The target is a DUF3168 domain-containing protein from Lactobacillaceae.

Target sequence: MYSPNEEIYDFIFAQVKKKYPAFDHPPQKNETVTYPYVVIDDTQSIMTGYKDTTSLRTTLTLHVWGKVNQRKQVTRIVDDLRRLGMNGVRTNHYAWQGRPNEQEQQLLTDTSVPNTVLKHGYLTLVFDLK

Starting nanobody, numbered sequentially along the chain: DVQLVESGGGLVQAGGSLRVSCAASGRTDSVKSMGWFRQAPGKEREFVAAIALLNGKTYYADSVKGRFTISRDSAKNTVYLQMNSLKPEDTAVYYCAASRIPSVRYAYRASIYNYWGQGTQVTVSS

This is the structural model for those sequences.
């Protein structure tokens, strides 16, 4: 009846918005954006099992964008947001266990826009449905 | 270390179809999404299509929407690009790429891809 993935997504989005400029979409051209900012990407899920039981494992990808001179700020935001996946989370109708050992992060440099260099941090958060 | 090997390129008449494949080997558990890029002579490399390996979500360049289909075979660590209604402007070297990022939101950006194949030539004759 209630979507587990929507609940964990909304929870994480709310947590990120408390601290950083955050969007559930890349900012549009006519939007004023403050760097650095965070984009919360779609959820991705698989079913996991142990013996005869199955559970939902949901990955959320977060993207941190910064200007070329903000490498350290982007790294700090990624390190801070990684902590959201360290422990259990209770959403309105579901409980989740964080899986920090399954998380990944990386800092990339983006040059895909002419004459523009951006720093792109990404982070995955991984949660198993209880 | 991940290695990507493309296959299935060749010569085909305009209006025809061709399927190219990309097999991943090595530490494939780090590969979370895969995509195709292409580069025609004298042109910049351009994004074609991508797929998130966990949930099968896809993203296509506008120029190939409705004609190309990207798909996966997780049992073989392989992705395919089915190319239908081929046009001479589809002539290019097609490169497979793989990313540790599990989504296709920014799949059009070459910078997200950690691994690249050597490419396979697709030639579409008039």

All structures and outcomes here were predicted by a model, and no binding was measured.

The first candidate combined A to H at position 52 with Y to M at position 106, and it ranked far lower than its parent, the starting nanobody. Binder A52 in CDR2 had only grazed target Q44, but Y106 in CDR3 had rested against target P26, H63 and W65 and hydrogen-bonded to W65. Methionine cannot reproduce that flat ring and hydroxyl, which may have mattered, although the model found no reliable placement for the binder.

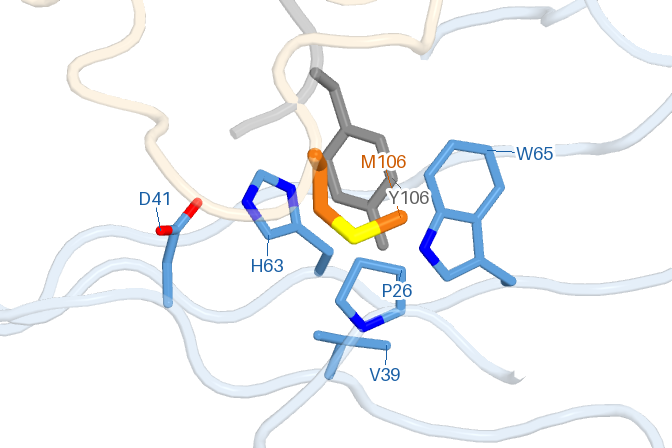
Binder Y to M at position 106 near target P26, H63 and W65, with the old side chain gray, the new one orange and target residues blue. Throughout, dashed lines are the polar contacts of just the one model drawn; only those that persist from model to model count as bonds in the text.

Swapping N to L at position 55 and I to F at position 101 gave a candidate far inferior by the score. In the parent, CDR2's N55 lay against target Q44 and CDR3's I101 against target Y122. The swaps removed a polar amide and introduced a bulky ring, but the resulting complex was too uncertain to show which was at fault.

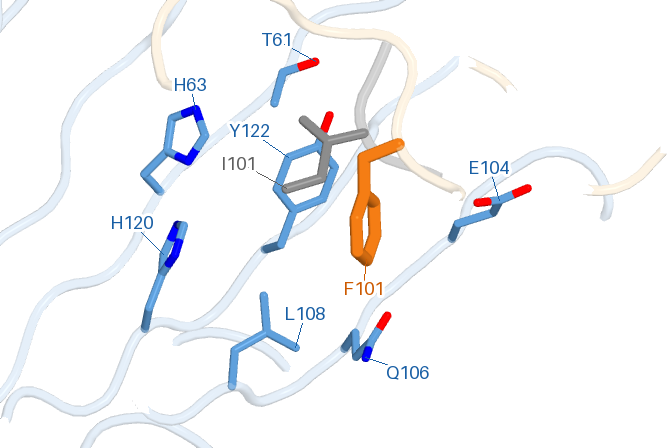
Binder I to F at position 101, with target H63, L108 and Y122.

With R to G at position 100 and P to A at position 102, both in CDR3, the modelled interaction got much weaker. Binder R100 had brushed target E104, Q106 and Y122, while P102 had touched target T124 and made a backbone hydrogen bond to Q44. No dependable pose emerged. Adding glycine and removing proline both loosen a backbone, so the loop may have lost its shape.

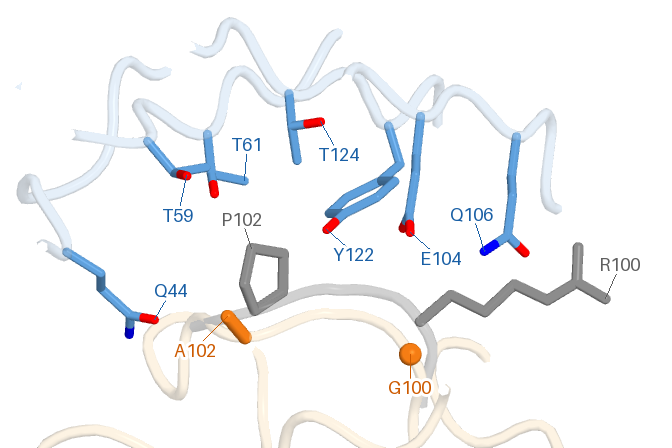
Binder P to A at position 102 and R to G at position 100, with target Q44, E104 and T124.

The next candidate carried R to S at position 105 and Y to L at position 106, and it ranked lower. CDR3's R105 had formed salt bridges with target D41 and D42, leaned on P26 and D41, and hydrogen-bonded to the D24 backbone. Serine managed only a hydrogen bond to D41. Binder L106 reached target H63 but neither P26 nor W65, and binder R109 fitted less closely against target D110. The smaller side chains probably left this patch poorly covered.

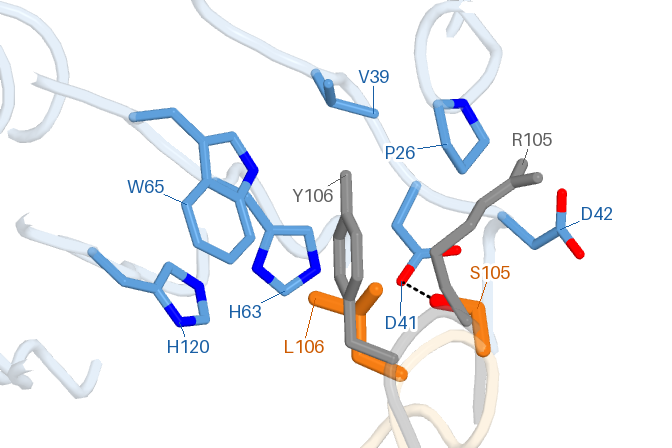
Binder R to S at position 105 and Y to L at position 106, with target P26, D41, H63 and W65.

I to R at position 101, together with P to E at position 102, was far inferior by the score. Two charged side chains replaced the nonpolar pair that had met target Y122 and T124. Burying charge against those strand residues could be costly, though the model offered no trustworthy arrangement to inspect.

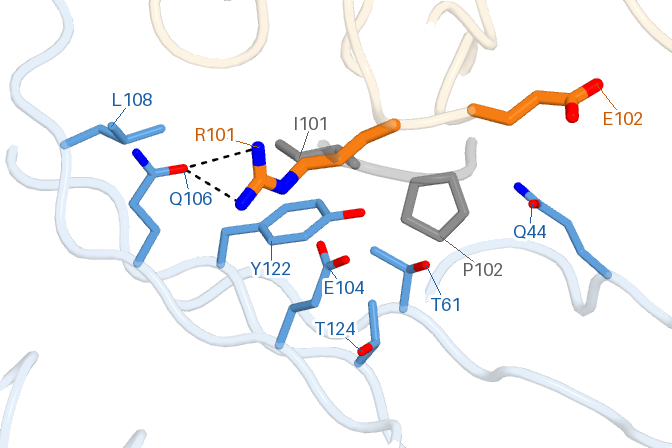
Binder I to R at position 101 and P to E at position 102, with target Q44, Y122 and T124.

The modelled interaction weakened greatly after S to L at position 103 and S to Q at position 111. These CDR3 serines had hydrogen-bonded to target D41 and D110, respectively. A small hydroxyl suits a nearby carboxylate, whereas leucine's side chain cannot make that bond and glutamine may have been too long. The binder's position was left unresolved.

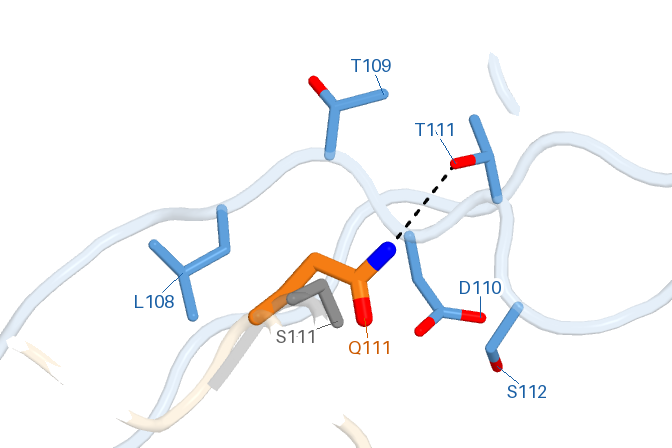
Binder S to Q at position 111, with target L108, D110 and S112.

Y to V at position 106 came with R to F at position 109, and the candidate ranked below the parent. Valine touched only target H63. CDR3's R109 had lain against target W65, D110 and S112, with a salt bridge to D110 and a hydrogen bond to S112. Its replacement covered target P26, W65 and D110 without either bond. Binder L54 gained contact with target Q44, and R105 shifted from target P26 toward D24 and D42, but the new contacts apparently did not repay the losses.

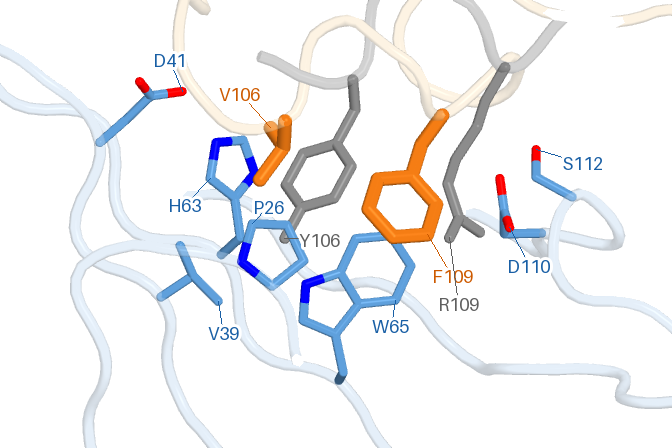
Binder R to F at position 109 and Y to V at position 106, with target P26, H63, W65 and D110.

A candidate with N to G at position 55 and I to L at position 112 was inferior by the score. Glycine gave up the contact with target Q44 and merely skimmed S45 and I46. At CDR3 position 112, both side chains sat at the edge of target L108 and H120. The lost Q44 contact was the clearer change, although neither swap was tested alone.

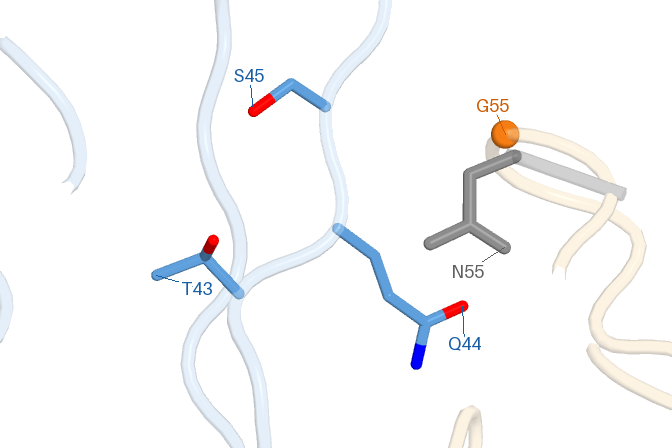
Binder N to G at position 55, with target T43, Q44 and S45.

Pairing N to D at position 55 with I to K at position 112 made the modelled interaction weaker. Aspartate stayed against target Q44 and added a hydrogen bond to it. Lysine kept only a faint contact with target L108, a nonpolar neighbour for a charge. Meanwhile, CDR2's K57 traded its salt bridge with target D42 for a hydrogen bond to the T43 backbone. Either change could have outweighed the new Q44 bond.

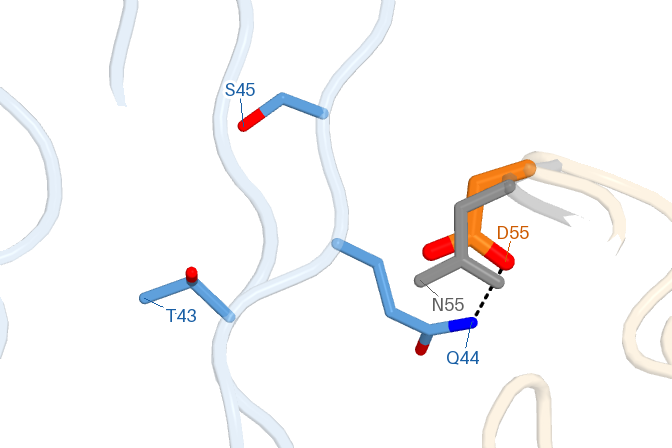
Binder N to D at position 55, with target T43, Q44 and S45.

R to G at position 105 plus Y to N at position 106 ranked far lower, with no credible docking. Glycine had no side chain to offer target P26, D41 or D42, and asparagine lacked a ring to lay against H63 and W65. As with the earlier serine and leucine pair, shrinking both residues probably removed too much surface.

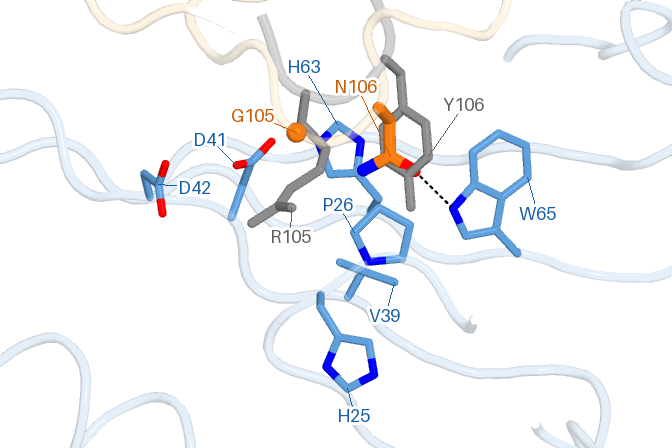
Binder Y to N at position 106 and R to G at position 105, with target P26, D41, D42 and W65.

The candidate bearing R to I at position 100 and Y to F at position 106 was far inferior by the score. Phenylalanine kept the ring but lacked the hydroxyl for bonding to target W65, while isoleucine removed a positive charge near target E104. Either loss might have counted, and the uncertain pose could not distinguish them.

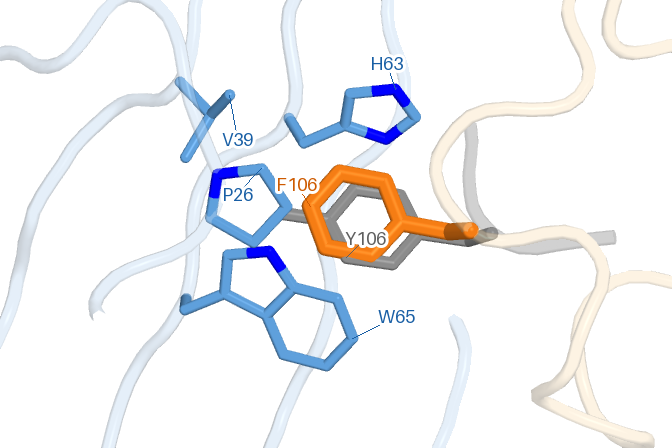
Binder Y to F at position 106, with target P26, H63 and W65.

When R to P at position 100 accompanied Y to V at position 106, the modelled interaction became much weaker and the binder could not be placed reliably. Valine had already covered less of the target than tyrosine in an earlier, less severe decline. Proline may have added to the trouble by constraining the start of CDR3.

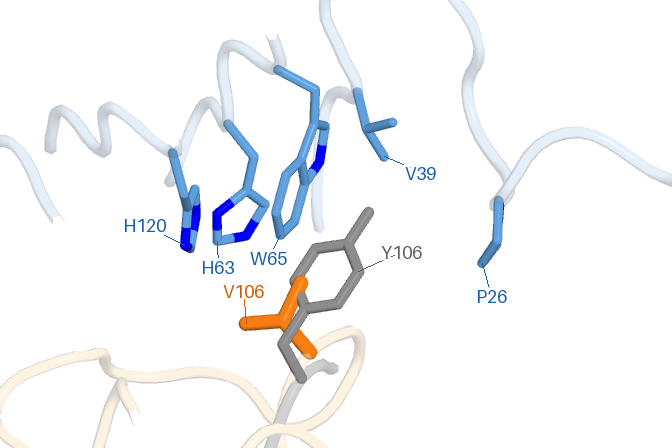
Binder Y to V at position 106, with target P26, H63 and W65.

N to D at position 55 and I to L at position 101 ranked higher, and this candidate became the parent. Binder D55 again hydrogen-bonded to target Q44, whose amide is a natural donor for a carboxylate. Leucine, branching farther from the backbone than isoleucine, kept target Y122 and also reached H63. Binder S103 gained contact with target T61, while R105 lost its bond to the target's D24 backbone. A better fit at 101 was a plausible contributor, but D55's earlier setback had included a different partner swap, so the credit could not be divided.

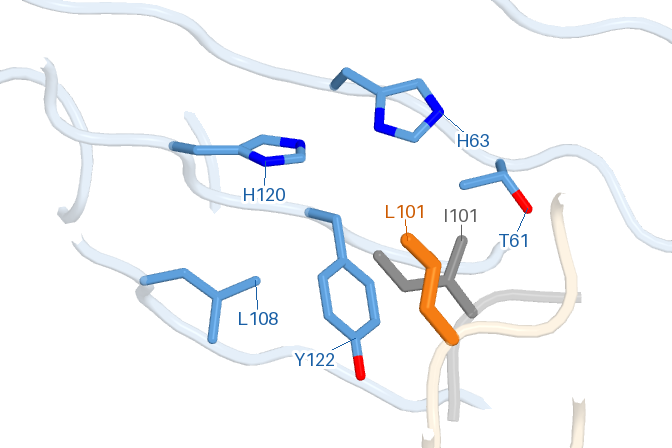
Binder I to L at position 101, with target T61, H63 and Y122.

Against this new parent, R to N at position 100 with L to F at position 101 ranked far lower. Binder R100 had by now formed a salt bridge with target E104, which neutral asparagine could not preserve. Phenylalanine may also have been too bulky for leucine's place between target H63 and Y122. As in the earlier candidate with F101, no convincing pose was found.

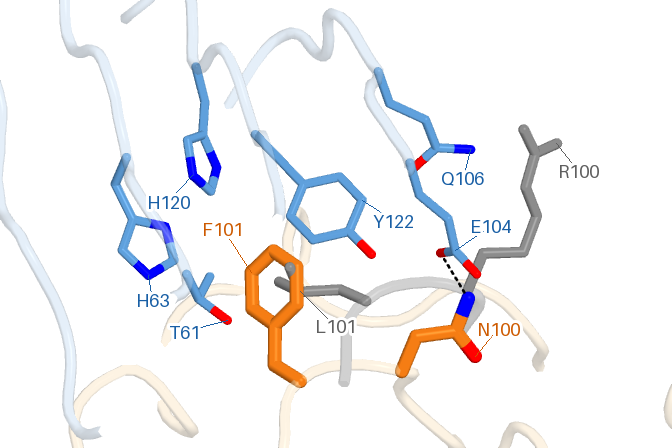
Binder L to F at position 101 and R to N at position 100, with target H63, E104 and Y122.

P to W at position 102 and Y to F at position 106 produced a much weaker modelled interaction. Tryptophan lay along target D42, T43 and Q44, without proline's T124 contact or backbone bond. Phenylalanine touched target P26, V39, D41, H63 and W65 but made no hydrogen bond. The binder shifted, gaining CDR3 contacts with target D24, L108 and S112 while L54 left target I46 and D55 left Q44. The large indole may have pushed CDR2 away.

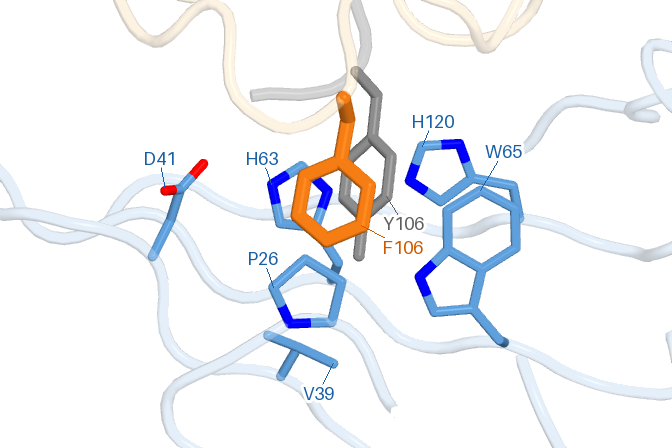
Binder Y to F at position 106, with target P26, V39, H63 and W65.

Swapping L to W at position 101 and Y to P at position 106 left the candidate far inferior by the score. Tryptophan met target E104, Q106 and Y122 but not H63, and proline retained only P26, so neither covered H63. The pose moved, adding contacts between binder E44, P102 and S103 and target P114, Q44 and D41, respectively. Binder D55, P102 and R109 lost contacts with target Q44, T124 and S112. Extra bulk at 101 seemed unable to replace the missing tyrosine.

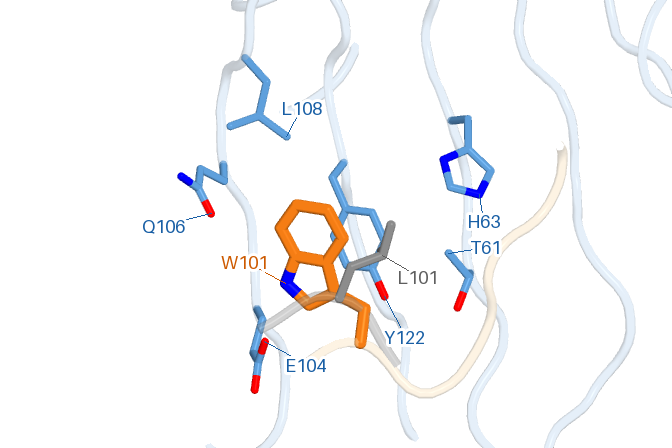
Binder L to W at position 101, with target H63, E104, Q106 and Y122.

A candidate with K to R at position 57 and Y to A at position 106 ranked far below the parent and had no well-defined pose. Arginine preserved the charge that had paired with target D42, whereas alanine removed the whole ring facing target P26, H63 and W65. That made alanine the likelier cause.

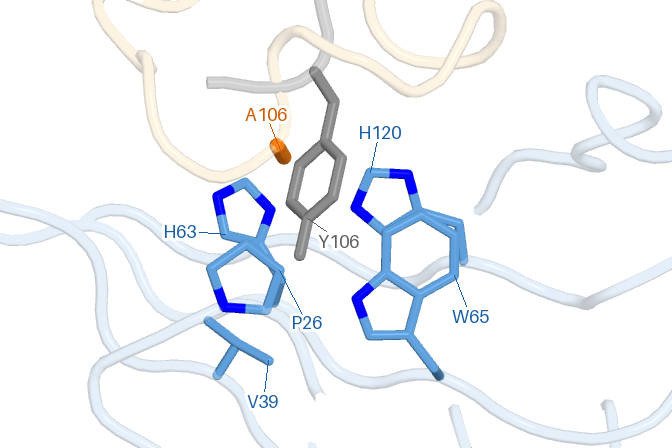
Binder Y to A at position 106, with target P26, H63 and W65.

S to T at position 103 with R to L at position 105 was superior by the score, and both swaps were kept. Threonine preserved the hydrogen bond to target D41 and, with its extra methyl group, nestled against D41 and Q44 in place of T61. Leucine remained against target P26 and D41 while giving up the salt bridges to D41 and D42. Those bridges were evidently dispensable here, perhaps because a close fit mattered more than charge, though neither swap was isolated.

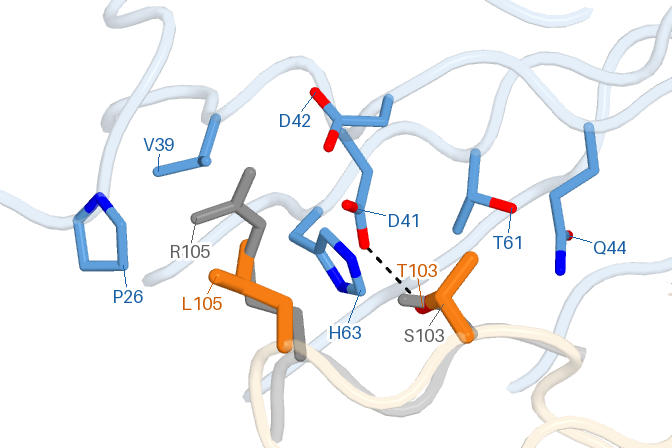
Binder S to T at position 103 and R to L at position 105, with target P26, D41, D42 and Q44.

That candidate was the best overall. Carrying D55, L101, T103 and L105, it ranked far higher than the start and had a confidently predicted interface.

Final sequence: DVQLVESGGGLVQAGGSLRVSCAASGRTDSVKSMGWFRQAPGKEREFVAAIALLDGKTYYADSVKGRFTISRDSAKNTVYLQMNSLKPEDTAVYYCAASRLPTVLYAYRASIYNYWGQGTQVTVSS

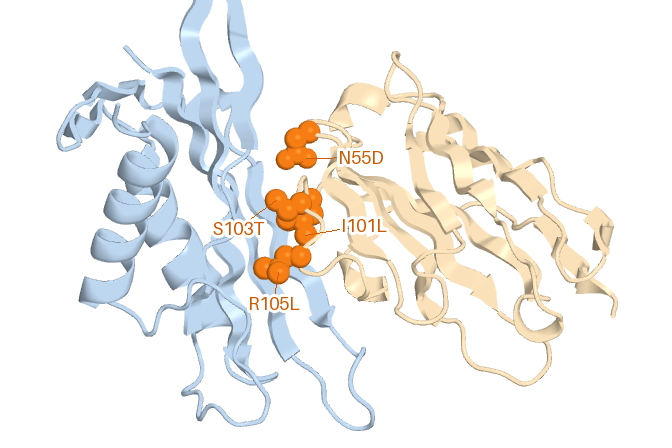
The final complex, with the target pale blue, the binder pale orange and side chains that differ from the start as orange spheres.

For this target, the predictions favored a CDR3 fitted closely across the strands and adjoining loops. That meant leucine at 101 against target H63 and Y122, proline at 102 by Q44 and T124, a small hydroxyl-bearing residue at 103 for D41, and enough side chain at 105 to cover P26. Tyrosine at 106 spanned target P26, H63 and W65, and every candidate that replaced it ranked lower, always alongside a second swap. Farther along, binder R109 and S111 engaged target D110, nonpolar I112 met L108, and N114 hydrogen-bonded to Q106. In CDR2, the favored design set L54 against target I46, D55 against Q44 and K57 against D42.

With the caution that all swaps came in pairs, the predictions favored keeping R100 and Y106, and avoiding large rings or charges at 101 and 102, longer side chains at 103 and 111, and very small ones at 55 and 105.